# Fitting a small helical binder to a VCBS repeat protein

The surface this binder covers is built mostly from beta strands, with greasy side chains near the middle and flexible loops and charged residues around the edge. It belongs to a VCBS repeat-containing protein from a Gemmatimonadota bacterium.

The target sequence: MAAGRVSVRWLANLALWSCFPLALSACAPDAASPPPPAELSAAVLRAATYTSQWVDEGEVRLENGLFEDADRRIMVFFLPEYAAGDLDGDGAPDAAVLLATTTGGSGTFHDLAAVLNRDGEPENAATFFLGDRVTVERIRIIGGEIQLDLVMHGPADPMCCPSVQATRRFRLVAGDLVESDAPAPEAESEP

The starting design, a minibinder of 64 residues: QKEFLSKEEILKILEELIKKYKKENSEVYSILKRMYKFIEETDSKDSFQLIYQYAIYYVKEYDQ

The two are predicted to dock like this:
């Protein structure tokens, strides 16, 4: 005996006619614009596949924000801060994501990934190597431009302790992340 | 500037976080356990310091 699932589609309401007066034409506005597409969720981005130069396969598929290859001592992390915004001009909110990779050696490599929103499915369109031991303090997408506020090593900094604050800016151009050469207005407190 | 913890100190902190999240959040718990094992097996100071920093980020992200 099936437990009540069979009657979901039944609209057997032949019981009583409650014929009320004609409902006025409810002027539902002609909502001319479709609602904007939903952002890619953190859960979706944490499970996406990303191009990676740090693995022989050329890509990593994250599980809950993590990829691990214990035999090669590689770990890839989805960093918690990411930005949503339209990167390719199609009106769907895309994402700019930060990945960190350790290879068991002395390097800690950071990549910026552009992730396009294909009807709610993530597509990694480009990945850009930001450098070794980069600290990104904030990521935003403003007017289709990815803006990273980060701390880098100055010429006199010890390896442990970068001190130079900067903003780096990128756009997705023909499937590549292209860095702008102009510094951001809030870029730094010069010495 | 940040004070660097030893590998043993990091592993002890992660053990406490793993115990905390075991019943509170299975995703954080799973991530912390994998990070713990990776740090335990890694001799690179830069690598286990990085993993520790991101373990703290993950905790803050989920613990809101």
């Amino acid at each position: 005996m099936a437990a009540g699932r069979v009657s979901v589609r039944w609209l057997a309401n032949l019981a009583l006619w409650s014929c009320f007066p004609l409902a006025l034409s409810a002027c539902a506005p002609d909502a001319a614009s479709p609602p904007p597409p939903a952002e890619l969720s953190a859960a979706v981005l944490r499970a996406a596949t990303y191009t990676s130069q740090w693995v022989d396969e050329g890509e990593v598929r994250l599980e809950n924000g993590l990829f691990e290859d214990a035999d090669r001592r590689i770990m890839v992390f989805f960093l918690p801060e990411y930005a949503a915004g339209d990167l390719d001009g199609d009106g769907a909110p895309d994402a700019a994501v930060l990945l960190a990779t350790t290879t068991g050696g002395s390097g800690t490599f950071h990549d910026l990934a552009a992730v396009l929103n294909r009807d709610g499915e993530p597509e990694n369109a480009a990945t850009f190597f930001l450098g070794d031991r980069v600290t990104v303090e904030r990521i935003r997408i403003i007017g289709g431009e990815i803006q990273l506020d980060l701390v880098m090593h100055g010429p006199a900094d010890p390896m442990c302790c970068p001190s130079v604050q900067a903003t780096r800016r990128f756009r997705l151009v023909a499937g590549d992340l292209v860095e702008s050469d102009a510094p951001a207005p809030e870029a730094e407190s010069e010495p | 500037q940040k004070e660097f913890l030893s590998k043993e100190e990091i592993l002890k902190i992660l053990e406490e976080l793993i115990k905390k999240y075991k019943k509170e959040n299975s995703e954080v718990y799973s991530i912390l356990k994998r990070m713990y094992k990776f740090i335990e097996e890694t001799d690179s100071k830069d690598s286990f310091q990085l993993i520790y920093q991101y373990a703290i980020y993950y905790v803050k992200e989920y613990d809101q």

The binder lays its second and third helices across the target's M75, F77 and T102, reaching toward N64, P80 and S106 at the margins. Every structure here is computed, and every verdict on binding comes from assessing those models, with nothing measured. Each variant is made from, and compared with, the best design so far, which we call the template.

## 1. Y57H

The binder's Y57, on helix 3, rests against the target's P80. Which better describes the Y57H variant in the models: a stronger binder than the template, or a weaker one?

Result: Neither; its predicted binding is equivalent.

Histidine still meets P80, while small contacts come and go elsewhere. Flat rings often sit well against proline, and a smaller one seems sufficient here. The template stays.

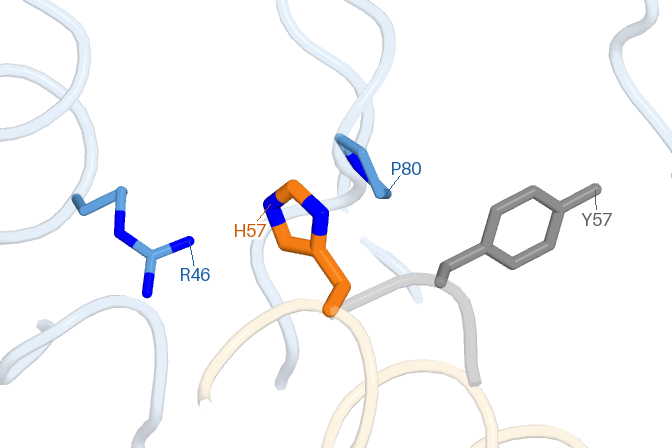
Y57H beside target R46 and P80, with the old side chain in gray, the new one in orange and target residues in blue. Throughout, dashed lines are the polar contacts of just the one model drawn; the text goes by what most predictions agree on, which may be fewer bonds.

## 2. Y57F

This substitution removes only the hydroxyl from the same tyrosine over the target's P80. Is Y57F a predicted upgrade?

Result: No, more of a sidegrade.

Phenylalanine keeps the proline contact. With three different rings performing alike, the hydroxyl looks dispensable in this template, which keeps Y57.

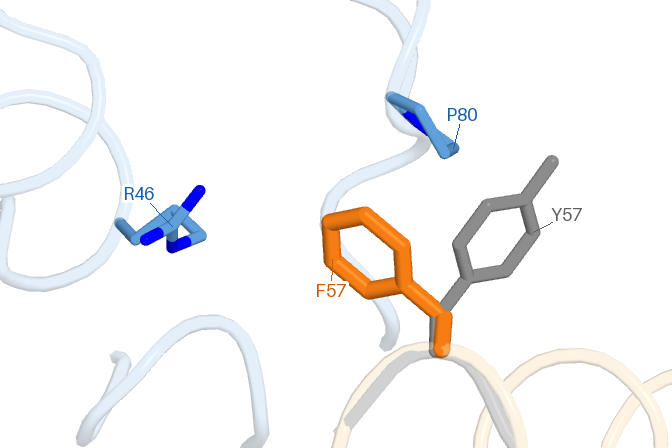
Y57F near target R46 and P80, with the old binder superimposed on the new pose.

## 3. F38L

On binder helix 2, F38 lies against the target's R73, I74, M75 and T102. Compared with the template, does the F38L variant have improved binding in the models?

Result: No, predicted binding declines.

The variant cannot be placed reliably on the target, so its contacts are unknown. Leucine is hydrophobic too, but it probably cannot cover the patch that a broad ring spans. F38 stays.

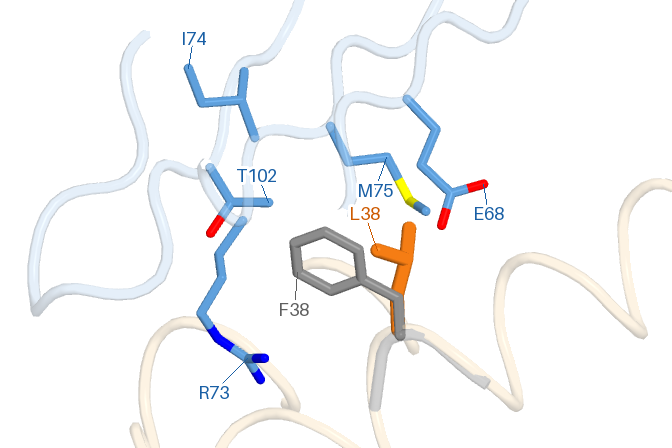
F38L near target E68, R73, I74, M75 and T102, with the variant superimposed on the earlier design's pose.

## 4. T42S

T42 sits in the loop between binder helices 2 and 3, just grazing the target's R73 and G104. Is the T42S variant predicted to bind more strongly?

Result: No, it appears comparable.

Serine grazes the same residues, and a little extra packing along helix 3 makes no clear difference. The lost methyl group was probably doing little, and the template is unchanged.

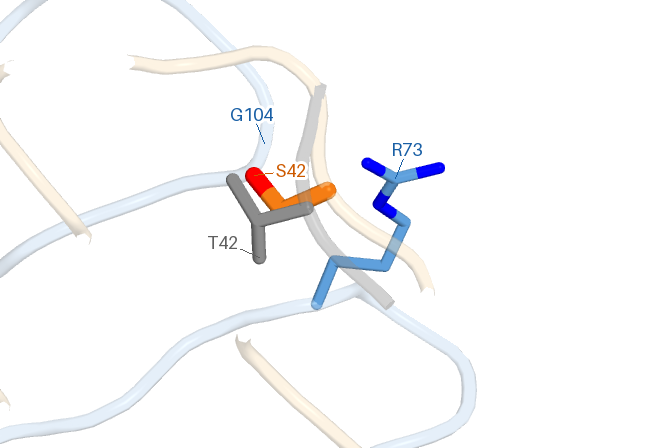
T42S beside target R73 and G104.

## 5. Y54W

The binder's Y54, on helix 3, packs against the target's F77, L79 and A100 and hydrogen bonds to its H110. Does Y54W give better predicted affinity than the template has?

Result: No, about equal affinity is predicted.

Tryptophan keeps F77 but gives up the other partners, instead touching the target's G65 and hydrogen bonding to the backbone of F78. The gains and losses plausibly cancel, and Y54W is not adopted.

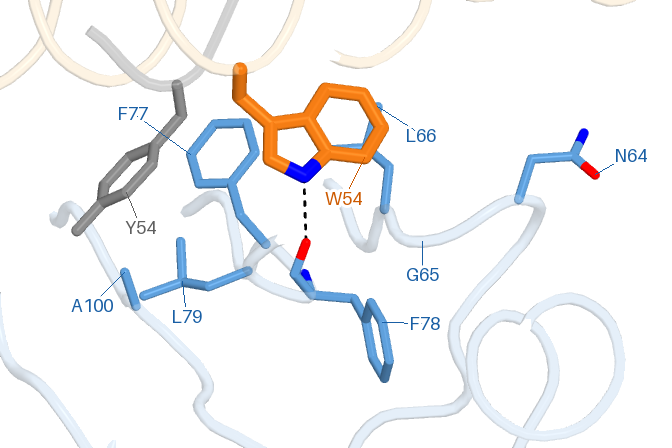
Y54W among target residues including G65, F77, F78, L79 and A100.

## 6. R34K and S47V

On binder helix 2, R34 lies against the target's L66 and hydrogen bonds to the backbone of E63. On helix 3, S47 hydrogen bonds to the target's T102 and the backbone of G105. True or false: the variant with both R34K and S47V would outperform the template in predicted binding.

Result: True, it is expected to outperform it.

K34 forms a salt bridge with the target's E68. V47 trades serine's hydrogen bonds for packing against the target's T102 and S106, and the binder's S44 now bonds to the S106 backbone. The charge pair, the nonpolar packing or both could be responsible, since they arrive together. Both substitutions enter the template.

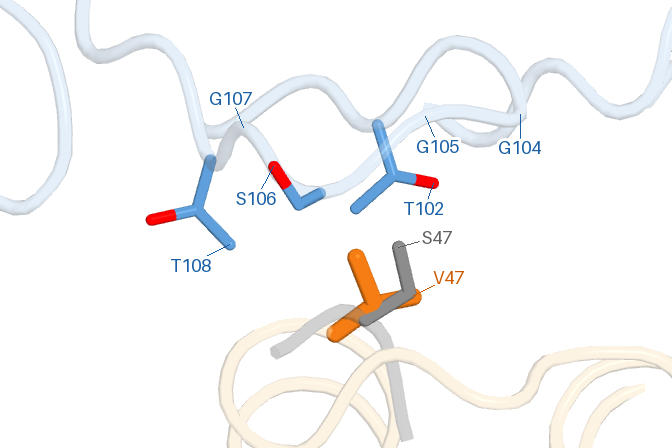
S47V beside target T102 and the stretch from G104 to T108.

## 7. L50V

In the new template, L50 on helix 3 contacts the target's F77, A100 and T108. Is the L50V variant modelled as a stronger binder or a weaker one?

Result: A much weaker one, by prediction.

No dependable bound arrangement emerges. Valine is shorter and branches close to the backbone, so it may fall short of the target surface, and it is also less comfortable in a helix. L50 is kept.

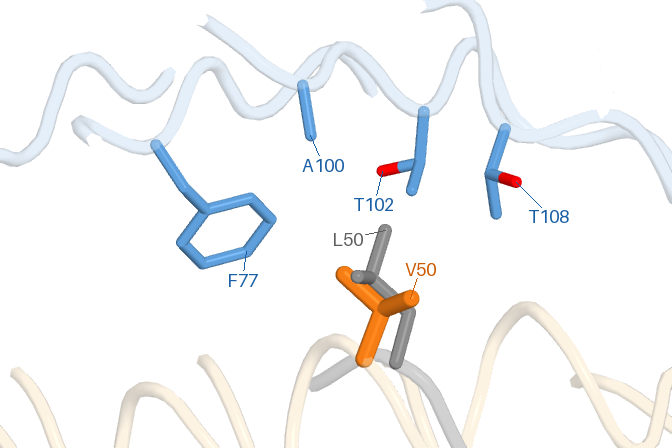
L50V near target F77, A100, T102 and T108.

## 8. M35Y

The binder's M35, on helix 2, only brushes the target's M75 and F77 in this template. Do the models make M35Y an upgrade?

Result: No, a predicted downgrade.

The position of the bound variant is uncertain. A light contact need not mean spare room, and a rigid tyrosine may not fit where flexible methionine does. M35 remains.

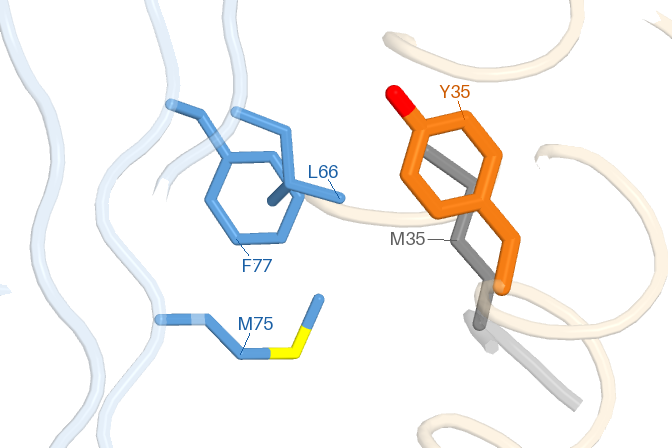
M35Y near target L66, M75 and F77.

## 9. F4Y

F4, in a loop near the binder's N terminus, touches the target's C160, outside the main patch. Does predicted binding improve with F4Y?

Result: No, it is on a par with the template's.

Tyrosine makes no lasting target contact, while the binder's E41 gains a salt bridge to the target's R73. The C160 contact seems to matter little, and the template stands.

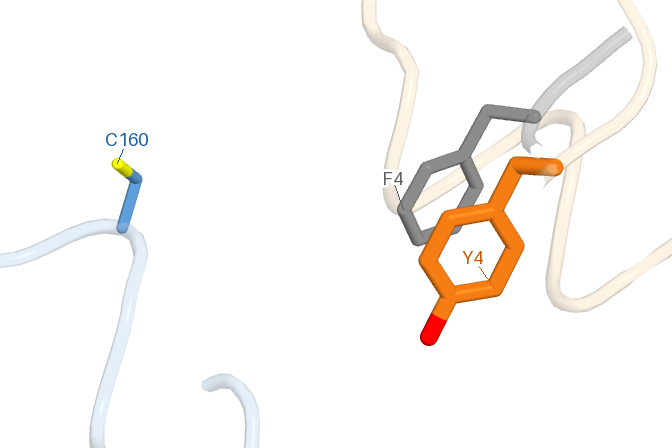
F4Y with target C160.

## 10. M35K

Here lysine replaces the binder methionine that sits lightly against the target's M75 and F77. Is the M35K variant predicted to bind more strongly?

Result: No, it appears to bind far more weakly.

The models settle on no trustworthy pose. Lysine resembles methionine in length and flexibility, but burying its charge among nonpolar side chains is likely to be costly. Together with M35Y, this suggests the position needs something both supple and greasy, so methionine stays.

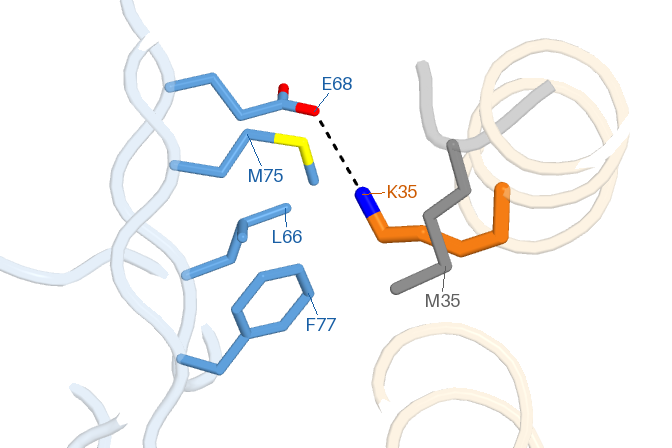
M35K near target L66, E68, M75 and F77.

## 11. V47T

The binder's V47 nestles against the target's T102 and S106. Threonine has nearly the same shape, with a hydroxyl in place of one methyl. Does V47T give better computed affinity?

Result: No, poorer affinity is predicted.

T47 keeps T102 but loses S106. This spot seems to favor nonpolar packing even though its target neighbors carry hydroxyls. That supports keeping valine, though it does not settle what R34K contributes.

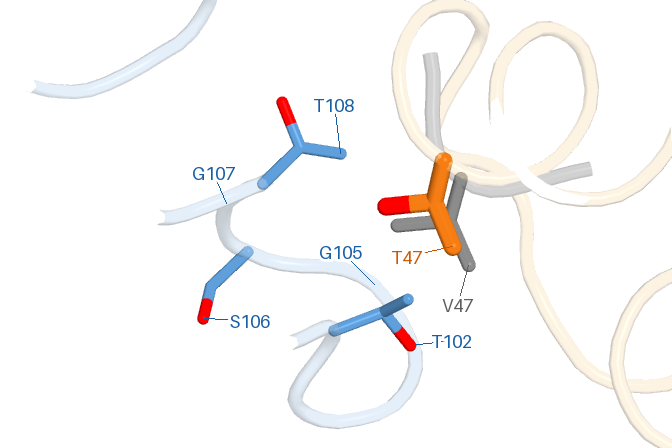
V47T beside target T102, G105, S106, G107 and T108.

## 12. F38M

In the current template, F38 spreads across the target's E68, A70, R73, I74 and M75. True or false: the F38M variant would beat the template in modelled binding.

Result: False, it is expected to underperform.

Methionine holds on to M75 alone, and the binder's K34 loses its packing against E68. As with leucine, the likely problem is that an aliphatic chain cannot replace the ring's wide face. F38 is retained.

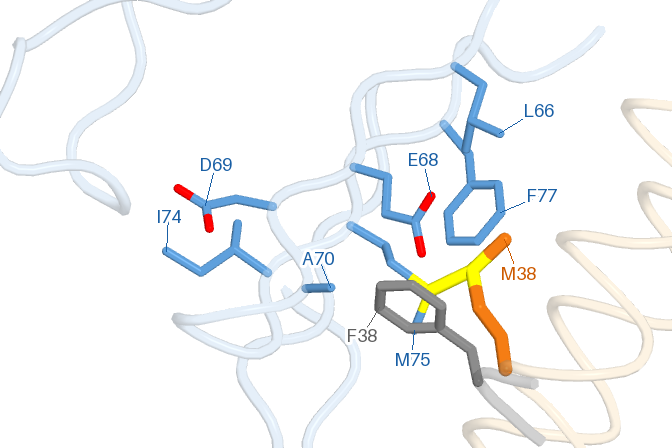
F38M among target residues including E68, A70, I74 and M75.

## 13. L50M and I51V

These are neighbors on binder helix 3: L50 meets the target's F77, A100 and T108, and I51 meets its M75 and F77. With L50M and I51V together, is the predicted binder stronger or weaker?

Result: A weaker one is predicted.

The complex is too uncertain to read contacts from. Both substitutions preserve hydrophobicity, so shape around the target's F77 may be the issue, but neither can be blamed individually. Both are dropped.

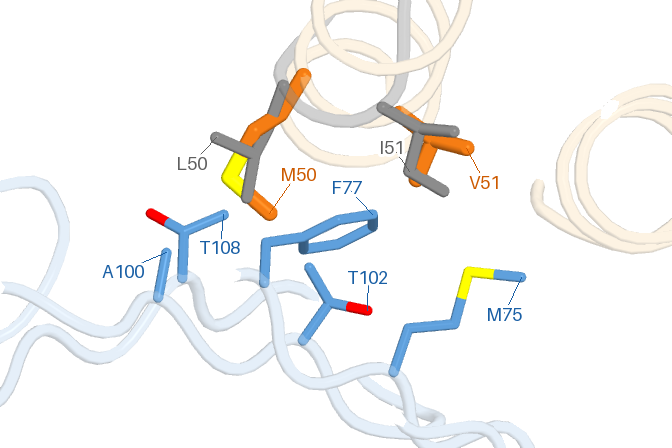
L50M and I51V near target M75, F77, A100, T102 and T108.

## 14. E27T

The binder's E27, on helix 2, hydrogen bonds to the target's N64 at the rim of the site. Is E27T an upgrade in the models?

Result: Yes, a predicted upgrade.

Threonine packs against N64 instead. The binder's Y62 gains a hydrogen bond to the N64 backbone and its Y54 reaches the target's P80, although S44 loses its bond to target S106 and I51 slips off target M75. A shorter, uncharged side chain may let this end of the binder settle closer. E27T joins the template.

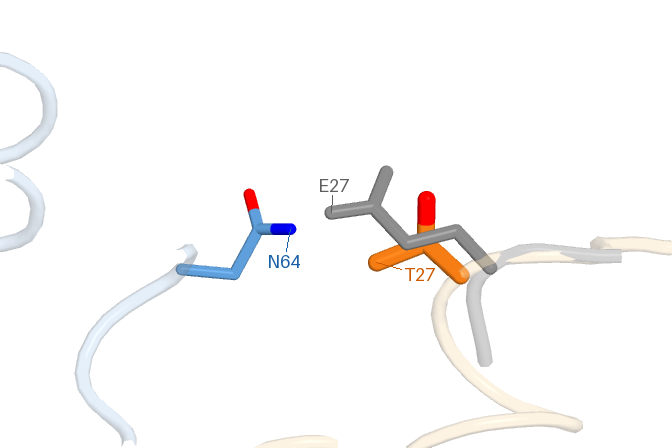
E27T beside target N64.

## 15. Y57F and E61Q

Both binder positions now engage the target's R46. Y57 hydrogen bonds to it while resting on P80, and E61 forms a salt bridge with it. Against the template, does the Y57F and E61Q variant show improved binding in the models?

Result: No, predicted binding falls.

F57 keeps P80 but cannot make the hydrogen bond, and Q61 has no stable partner. The binder's Y58 and Y62 also lose their bonds to the target backbone. Y57F was neutral earlier, which casts suspicion on E61Q, but that template lacked the bond from Y57 to R46, so either could matter. Neither is kept.

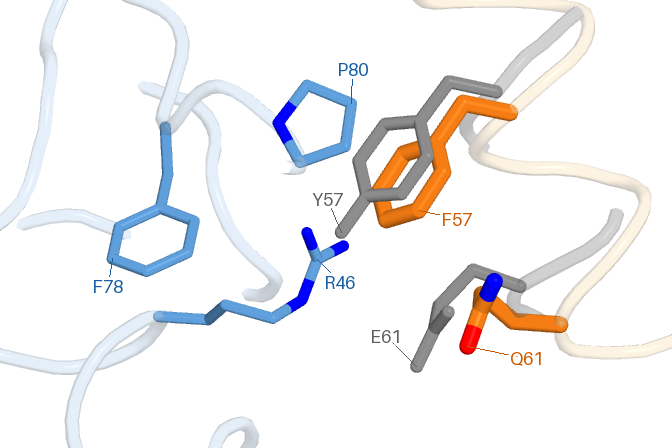
Y57F and E61Q near target R46, F78 and P80.

## 16. Y58D

The binder's Y58, on helix 3, hydrogen bonds to the backbone of the target's G65. Is the Y58D variant predicted to bind more strongly?

Result: No, it appears to bind much more weakly.

Aspartate forms a salt bridge with the target's R46, but the binder's Y57 loses its bond to that arginine, and Y54 comes away from target L79 and P80. The new charge pair apparently cannot repay the loss of tyrosine's reach and the disturbed packing nearby. Y58 stays.

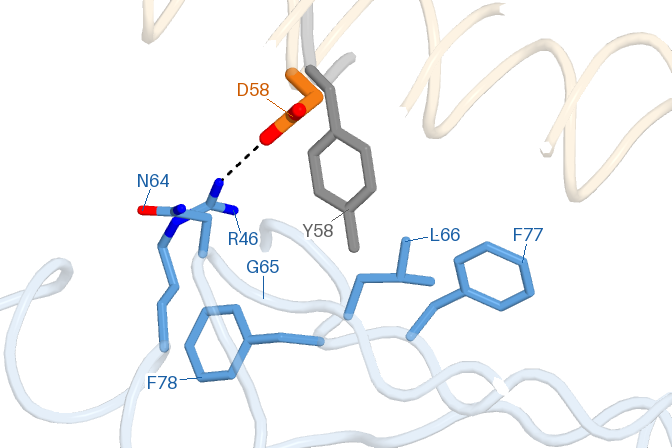
Y58D among target residues including R46, N64, G65 and F78.

## 17. Y54M

In this template, Y54 lies against the target's F77, L79 and P80, without the H110 hydrogen bond it had at the start. Does Y54M give better predicted affinity?

Result: Yes, far better affinity is predicted.

Methionine touches the same residues, so the contacts alone do not explain the gain. Its flexible chain may mold to this nonpolar surface better than the rigid rings of tyrosine or, in an earlier template, tryptophan. Y54M is carried forward.

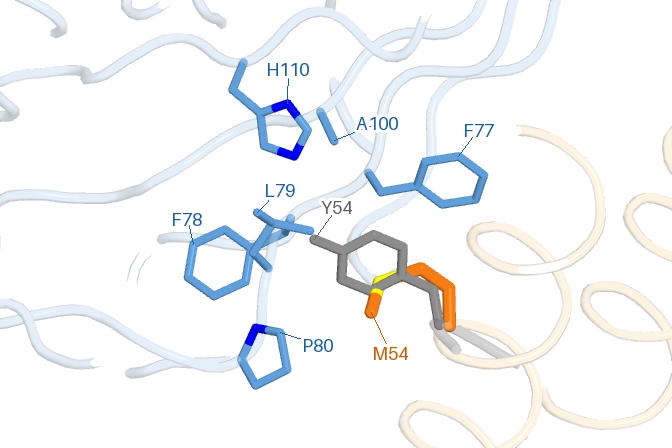
Y54M among target residues including F77, L79, P80 and H110.

## 18. F38Y

This substitution adds a hydroxyl to the binder ring that covers the target's E68, A70, R73, I74 and M75. True or false: the F38Y variant would outdo the template in predicted binding.

Result: False, it is expected to fall short.

Tyrosine hydrogen bonds to E68 and keeps R73 and M75, but leaves A70 and I74. The binder's Y58 also loses a bond to the backbone of target F78. Accommodating the hydroxyl may shift the ring from its best seat, and F38 stays.

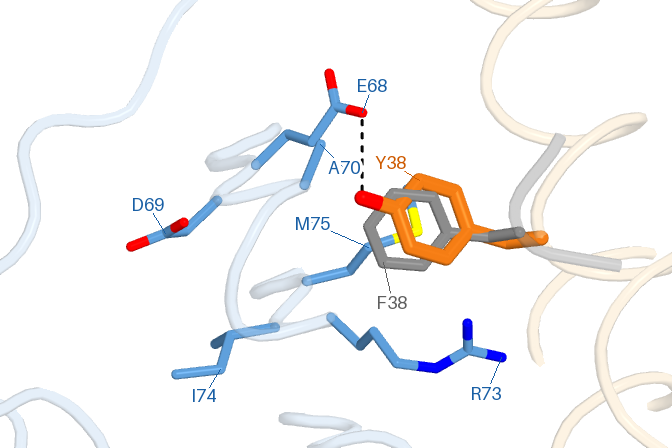
F38Y among target residues including E68, A70, R73, I74 and M75.

## What this target wants from a binder

The best design is the variant from trial 17, carrying E27T, R34K, S47V and Y54M. Its interface is modelled with confidence, and it is predicted to bind far better than the starting design.

Its sequence: QKEFLSKEEILKILEELIKKYKKENSTVYSILKKMYKFIEETDSKDVFQLIYQMAIYYVKEYDQ

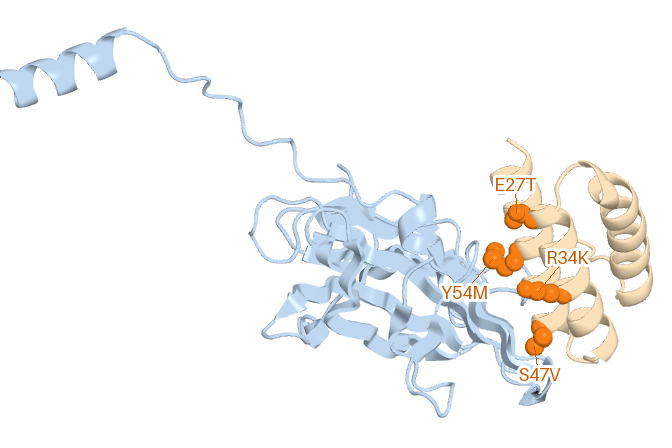
The final complex, with the target in pale blue, the binder in pale orange and the side chains that differ from the start as orange spheres.

The predictions favor a closely fitted nonpolar center. Binder M35, L50, I51 and M54 gather around the target's F77, with flexible methionine preferred at 35 and 54. Position 38 does best with phenylalanine spread over the patch around target M75, ahead of leucine, methionine and tyrosine. Position 47 favors valine against target T102 and S106.

At the rim, the models favor a compact threonine at binder position 27 against target N64, and tyrosine at 58 to reach the target backbone. Y57 and E61 are best kept together facing target R46. The best design also places K34 against target E68 and pairs D46 with target R133, though neither is tested alone. Binder positions 4 and 42 tolerate the conservative changes tried.

The predictions argue against charge or a bulky ring at 35, a shorter side chain at 50, a hydroxyl at 47, and giving up good packing to gain a hydrogen bond or salt bridge, as at 38 and 58.